The target is a VRR-NUC domain-containing protein from a Limisphaerales bacterium, and the starting design is a 91-residue minibinder. Nothing here is measured at the bench: structures and outcomes alike are computed predictions.

Target sequence: MPRFSQADYIAYLARRKASEHVQGKADDDEAGIHEAIISECRRLGLYYVHNRMDKPSTATVGAPDFIIALPHGKTLWIEAKSRQGKLRTEQAAAAVWLAKLGHNFRIVRSMAEAIRCINDAIETAETENGDEKHSGKQQGVL

Starting binder: QRYDLANLSEEEKRRIAREAAEALAEFARRHGIILNDQLIEAFVENADEFLNEDFPYYFMLMGEVSDEDYEDFVDIMRSIFRAHGVDVLDR

The predicted pose of the binder on its target:
């Protein structure tokens, strides 16, 4: 049985992107969630990238709607979904890839959840920064 | 590998998908990867695609997986399916 590699995953994404024509429009619930995310990032002074789904893009297939820079060099990746929206397979694959690389990926389904998610992610980034300093013990340094 | 899902209700497929997603999350945890609850629910919501096509690609996301680790996970998946009366379509 051959091993699977990150190169195989990159090839899979490239084949998926080449074979898909994805220009879905966001429904009204998602648009409101996007606006809430933008508004909260601006209120908190956070840099963000917003992947437009209604325009052609060179972004990797399945890329989340938002990439948000958090304090301490941390990053929050958000996919906004309506209450009935399903995460597409390519979005789920991107999310697992992000988790493998240690990134924080979240799905939000309301304006209130989006706001809470961003603020909770900042608190998590603070906690992880402190834990990394404490858990970075030296083994065999002598 | 593909599994014969044709005779399963949507509810049964979701139950199998949850067991499979939890097994994947445990495997990921052993490799230092945390799959959050929202992602687990997404696998369950996409049960047909998750169970039939996507788990090999999710192994690619764990990094370079040894042949033994891959075979162990395939055995776990087969056991989950057999517990629900589902067998493998490939020979």
């Amino acid at each position: 049985m051959p091993r699977f590699s990150q190169a195989d995953y990159i090839a899979y994404l490239a084949r998926r992107k080449a074979s898909e024509h994805v220009q879905g429009k966001a429904d009204d619930d998602e648009a409101g969630i996007h606006e809430a995310i933008i508004s909260e990032c601006r209120r908190l002074g956070l840099y963000y990238v917003h992947n437009r789904m209604d325009k052609p893009s060179t972004a990797t297939v399945g890329a989340p709607d938002f990439i948000i820079a958090l304090p301490h060099g941390k990053t929050l990746w958000i996919e906004a979904k309506s209450r009935q929206g399903k995460l597409r397979t390519e979005q789920a694959a991107a999310a697992v890839w992000l988790a493998k690389l240690g990134h924080n990926f979240r799905i939000v389904r309301s304006m209130a959840e989006a706001i809470r998610c961003i603020n909770d992610a900042i608190e998590t980034a603070e906690t992880e920064n402190g834990d990394e300093k404490h858990s970075g013990k030296q083994q065999g340094v002598l | 590998q593909r599994y014969d899902l044709a005779n399963l209700s949507e509810e049964e497929k979701r139950r199998i998908a949850r067991e499979a997603a939890e097994a994947l999350a445990e495997f990921a945890r052993r490799h230092g990867i945390i799959l959050n609850d929202q992602l687990i629910e997404a696998f369950v919501e996409n049960a047909d695609e998750f169970l039939n096509e996507d788990f090999p690609y999710y192994f690619m996301l764990m990094g370079e997986v040894s042949d033994e680790d891959y075979e162990d996970f395939v055995d776990i998946m087969r056991s989950i399916f057999r517990a629900h009366g589902v067998d493998v379509l490939d020979r």

The binder docks mainly through its second and third helices. Its Leu39, Phe43, Tyr58 and Leu61 cover the target helix carrying Ala92, Ala93, Ala95, Val96 and Trp97. On one side, binder Asn36, Gln38 and Asn46 hydrogen-bond to the target backbone. On the other, binder Pro56, Met60 and Tyr70 gather around target Phe4. Each design adds mutations to the best binder so far, called the parent.

## Design 1

Tyrosine in place of Glu45, with histidine in place of Pro56, is predicted to be deleterious. In the parent, Glu45 forms a salt bridge with target Arg109 and Pro56 rests on target Phe4. The variant cannot be placed reliably, and this design alone cannot separate the two mutations.

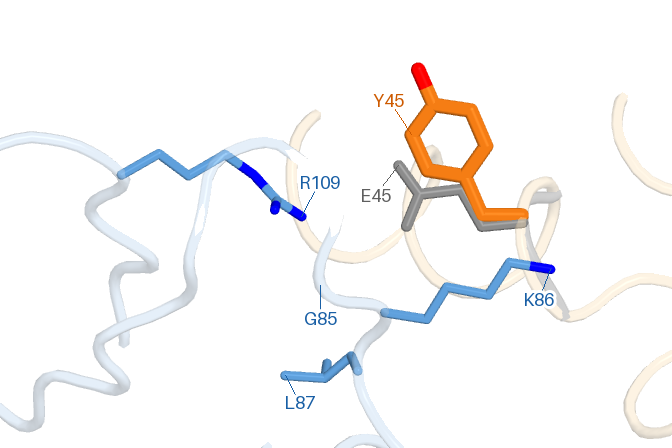
Tyrosine in place of Glu45, overlaid on the parent pose near target Lys86 and Arg109, with the old side chain gray, the new one orange and target residues blue. These views use one predicted model apiece and draw its polar contacts as dashes; only those that persist from model to model count as bonds in the text.

## Design 2

On its own, tyrosine in place of Glu45 is also predicted to be deleterious. The docking is again uncertain, but losing the charge that pairs with target Arg109 is a plausible cost in this parent.

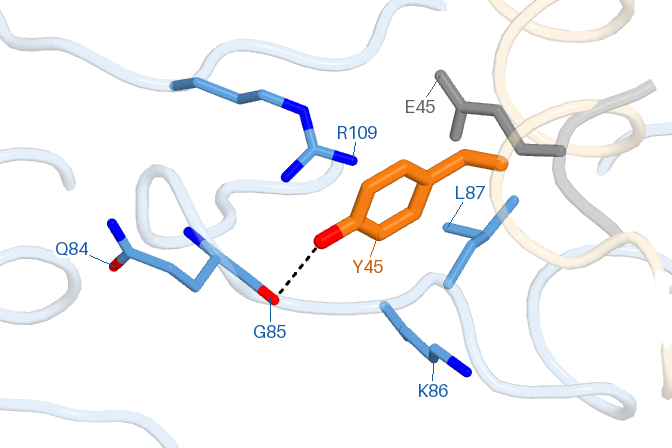
Tyrosine in place of Glu45, near target Gln84, Lys86 and Arg109.

## Design 3

Tyrosine in place of Leu61 is predicted to be strongly deleterious. The leucine, on helix 3, nestles among target Tyr9, Ala93, Val96 and Trp97. No dependable pose emerges with tyrosine, whose larger ring and hydroxyl may not fit this hydrophobic patch.

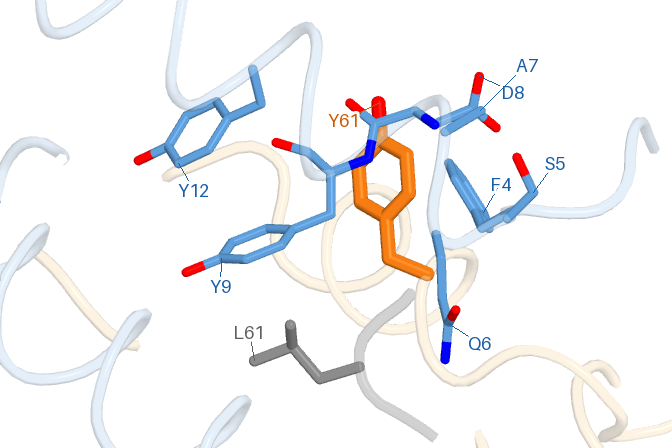
Tyrosine in place of Leu61, overlaid on the parent pose with target Phe4, Tyr9 and Tyr12.

## Design 4

Combining methionine in place of Ile34 with serine in place of Gln38 is predicted to be deleterious. Ile34 only grazes target Ala99, whereas Gln38 hydrogen-bonds to target Arg106 and the Ile107 backbone. Serine's shorter reach could matter, though the mutations are untested separately here and the pose is unresolved.

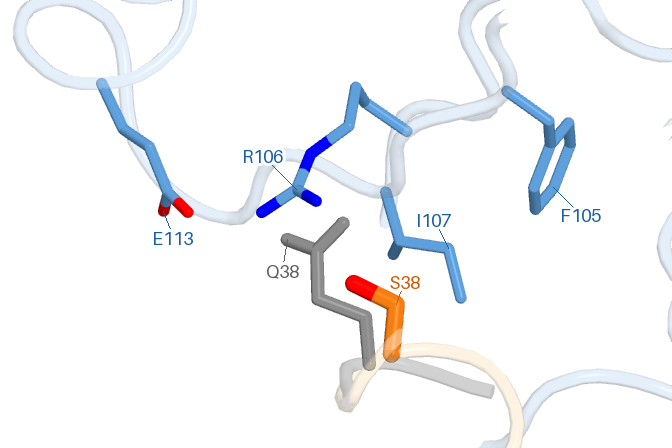
Serine in place of Gln38, beside target Arg106 and Ile107.

## Design 5

With lysine in place of Ile33, the predicted effect is strongly deleterious. This loop isoleucine lies against target Ala99 and Lys100. The variant has no trustworthy placement, perhaps because a flexible, positive side chain sits poorly beside the target's lysine.

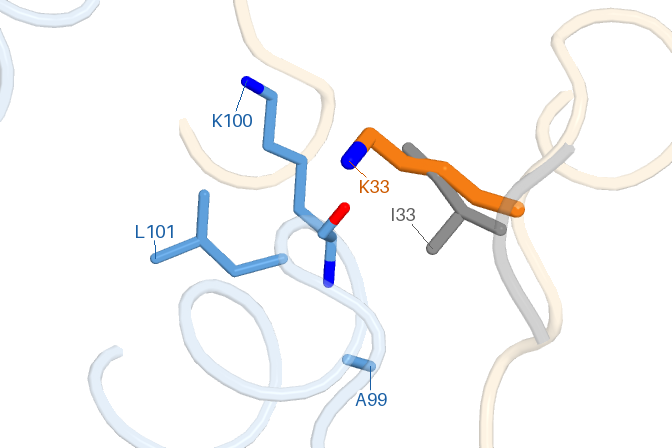
Lysine in place of Ile33, overlaid on the parent pose by target Ala99 and Lys100.

## Design 6

Phenylalanine in place of Tyr70 is predicted to be neutral and is not kept. The helix 4 ring still meets target Met1 but leaves Phe4, which binder Tyr57 picks up. Other contacts come and go, and the hydroxyl appears dispensable.

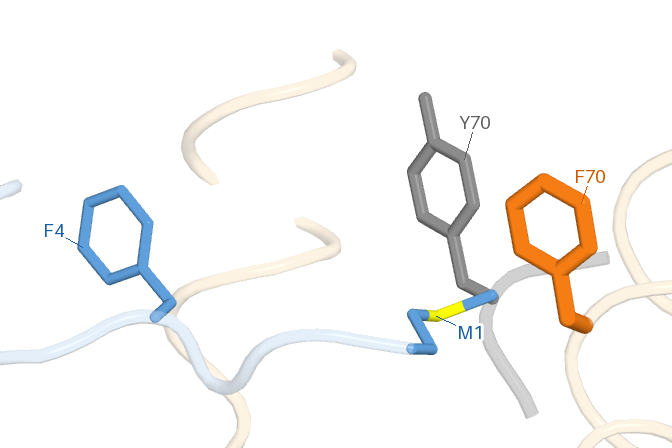
Phenylalanine in place of Tyr70, with target Met1 and Phe4.

## Design 7

Histidine in place of Pro56, together with aspartate in place of Glu64, is predicted to be beneficial. Pro56 touches target Phe4 and Glu64 brushes target Arg3, yet neither replacement holds a steady contact. Instead, binder Tyr57 reaches target Phe4 and binder Met60 reaches target Arg3, while binder Glu49 loses its hydrogen bond to target Thr89. The gain may reflect helix 3 settling differently, and neither mutation can take sole credit. Both enter the parent.

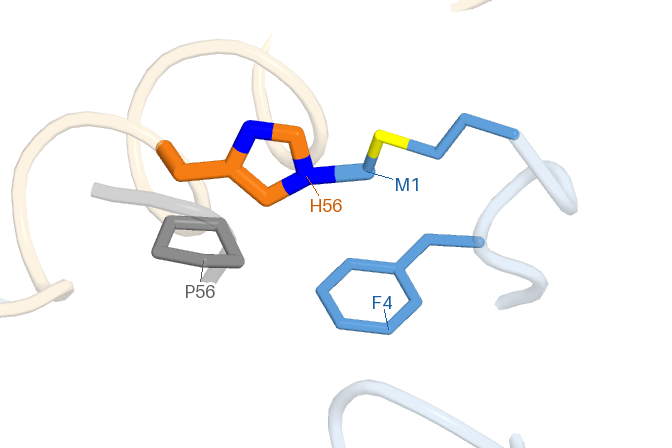
Histidine in place of Pro56, near target Met1 and Phe4.

## Design 8

This design has glutamate in place of Gln38 and leucine in place of Phe43, and is predicted to be deleterious. Glu38 keeps the backbone bond to target Ile107 and makes a salt bridge with target Arg106. Leu43, however, only skims target Ala92, and target Val96 loses its contacts with binder positions 43 and 61. The lost hydrophobic cover may outweigh the new charge pair.

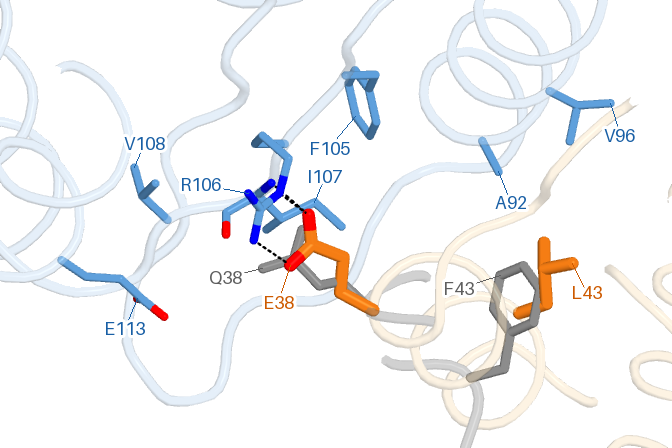
Glutamate in place of Gln38 and leucine in place of Phe43, with target Ala92, Val96, Arg106 and Ile107.

## Design 9

Arginine in place of Glu49 and phenylalanine in place of Leu61 are together predicted to be strongly deleterious. Glu49 hardly reaches target Thr89, while Leu61 sits against target Tyr9, Val96 and Trp97. No reliable pose results. Crowding by the ring would agree with design 3, but the charge reversal may contribute.

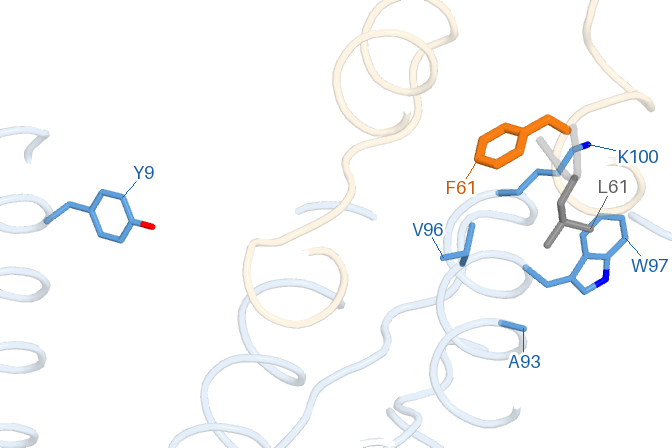
Phenylalanine in place of Leu61, with target Tyr9, Val96 and Trp97.

## Design 10

For methionine in place of Ile33 with serine in place of Met62, the prediction is strongly deleterious. The parent's Ile33 leans on target Ala99 and Lys100, and its Met62 just reaches that lysine. With the docking unresolved, the loss of isoleucine's branched shape is only one possible cause.

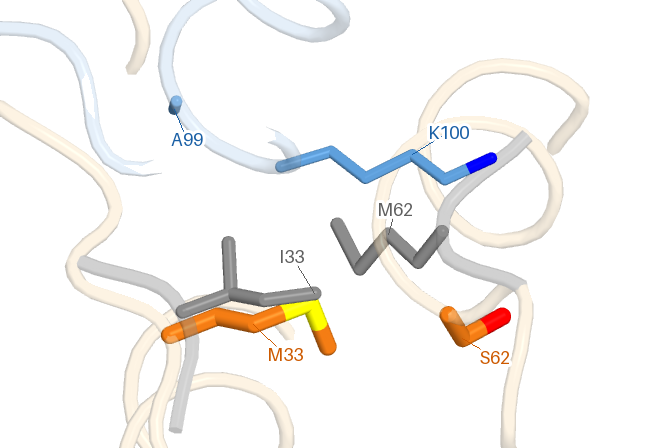
Methionine in place of Ile33 and serine in place of Met62, overlaid on the parent pose by target Ala99 and Lys100.

## Design 11

Serine in place of Gln38, now alone, is predicted to be deleterious. Serine retains the packing on target Arg106 and Ile107 and the bond to the Ile107 backbone, but loses the hydrogen bond to Arg106. Binder Asn36 gains contact with that arginine, apparently without making up for glutamine's reach.

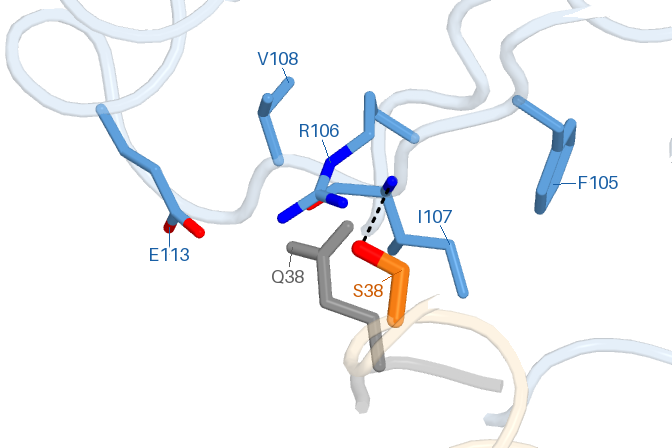
Serine in place of Gln38, with target Arg106, Ile107 and Glu113.

## Design 12

Pairing alanine in place of Asn36 with phenylalanine in place of Tyr58 is predicted to be strongly deleterious. Asn36 hydrogen-bonds to the backbone of target Phe105, and Tyr58 covers target Ala93 and Val96. Both mutations remove polar groups, and either could explain why no firm pose is found.

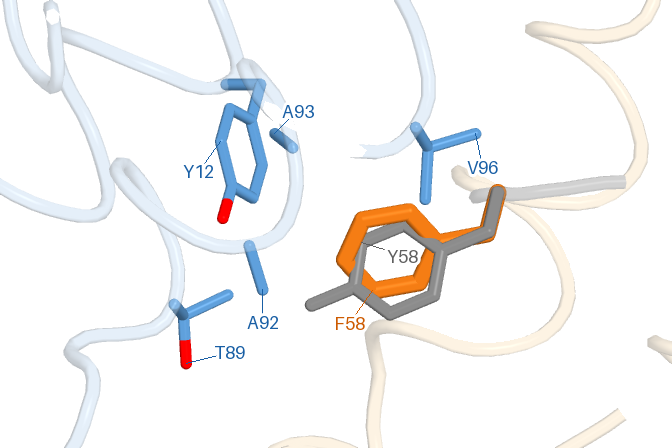
Phenylalanine in place of Tyr58, near target Ala93 and Val96.

## Design 13

Histidine in place of Leu39, plus phenylalanine in place of Gly63, is predicted to be strongly deleterious. Leu39 lies on target Ala95 and Val96, and Gly63 grazes target Lys100. The variant's placement is uncertain. A polar ring may suit that nonpolar surface poorly, or the loop may need glycine's flexibility.

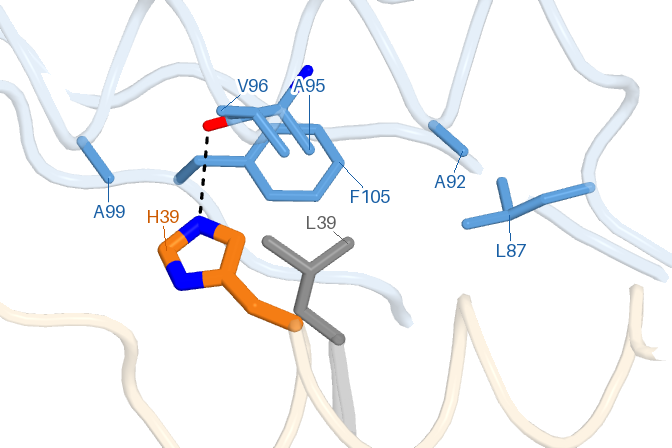
Histidine in place of Leu39, near target Ala95 and Val96.

## Design 14

Leucine in place of Asp54 is predicted to be beneficial. It gives up a salt bridge with target Arg16 and makes no lasting target contact itself, so the gain is probably indirect. The pose shifts: binder Asn46 meets target Lys86, and binder Glu49 and Glu53 engage target Thr89. Meanwhile binder Leu39 leaves target Val96, and binder Tyr57 leaves target Phe4 and Tyr12. Leu54 is carried forward.

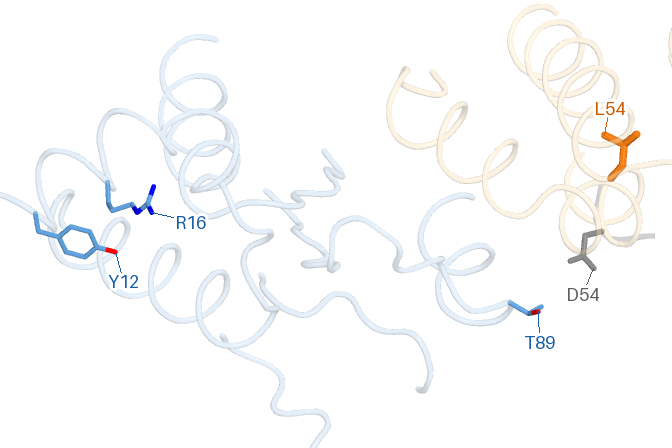
Leucine in place of Asp54, with target Tyr12, Arg16 and Thr89.

## Design 15

Putting phenylalanine in place of Ile33 is predicted to be deleterious. Both side chains rest on target Lys100, so the contacts do not explain the difference.

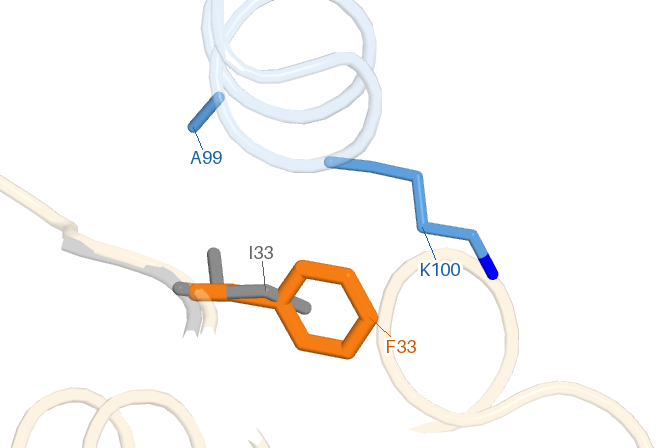
Phenylalanine in place of Ile33, by target Ala99 and Lys100, with the parent overlaid on the new pose.

## Design 16

Glutamine in place of Leu35 with arginine in place of Leu61 is predicted to be strongly deleterious. Leu35 only brushes target Ala99, but Leu61 now presses on target Val96 and Lys100, bonding to the latter through its own backbone. The variant docks unreliably. A positive charge beside that lysine is a likely liability, though Gln35 may share the blame.

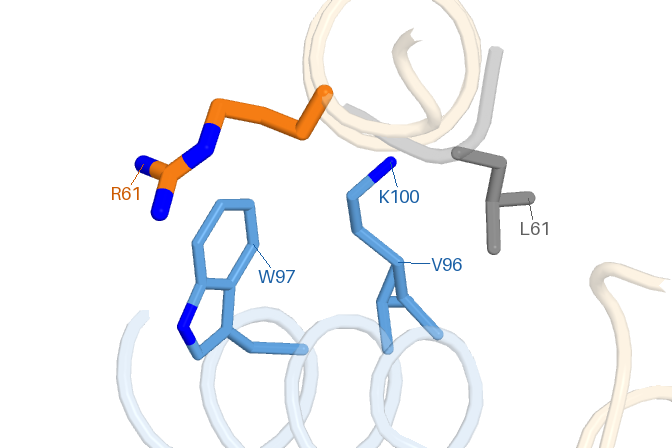
Arginine in place of Leu61, overlaid on the parent pose by target Val96, Trp97 and Lys100.

## Design 17

With arginine in place of His31 and tyrosine in place of Glu45, the design is predicted to be beneficial, and both mutations are kept. Position 31, on helix 1, has no steady target contact before or after. Glu45 by now only grazes target Lys86, whereas Tyr45 lies along target Gln84 and Lys86 and hydrogen-bonds to the Gln84 backbone. The pose shifts again, bringing binder Phe59 and Met60 onto target Phe4, and Met60 onto target Tyr9.

Unlike in design 2, tyrosine here costs no salt bridge, which may explain the reversal. Arg31 could also contribute.

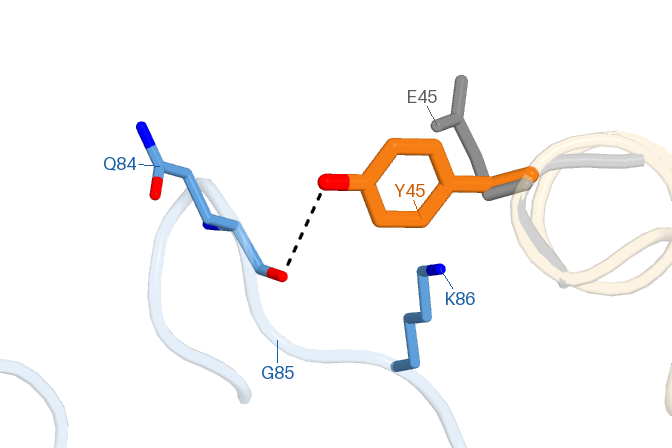
Tyrosine in place of Glu45, by target Gln84, Gly85 and Lys86, with the parent overlaid on the new pose.

## What the predictions favor

Design 17 is the best overall, carrying Arg31, Tyr45, Leu54, His56 and Asp64. It is predicted to be far better than the start, with a confidently modelled interface.

Final binder: QRYDLANLSEEEKRRIAREAAEALAEFARRRGIILNDQLIEAFVYNADEFLNELFHYYFMLMGDVSDEDYEDFVDIMRSIFRAHGVDVLDR

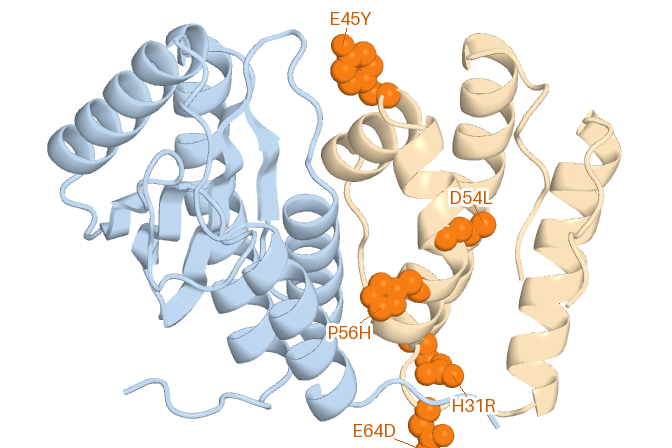
The final complex, with the target pale blue, the binder pale orange and side chains that differ from the start as orange spheres.

The predictions favor hydrophobic cover on the target helix around Val96, supplied by binder Leu39, Phe43, Tyr57, Met60 and Leu61. Binder Ile33 extends that cover to target Ala99 and Lys100, while binder His56, Phe59 and Met60 surround target Phe4.

At the edges, they favor side chains that bond to the target backbone: binder Asn36 to target Phe105, Gln38 to target Ile107, and Asn46 to target Leu87. Tyrosine suits binder position 45 in the final setting, though not in the starting one. Binder positions 54 and 56 accept leucine and histidine, which may act through the pose.

The changes to avoid are a ring or positive charge at binder position 61, lysine or phenylalanine at 33, and serine at 38. Replacing binder Asn36, Leu39 or Phe43 also looks unfavorable, although that evidence comes only from paired mutations. An added salt bridge is no guarantee of a predicted gain, and well-fitted packing appears to matter more.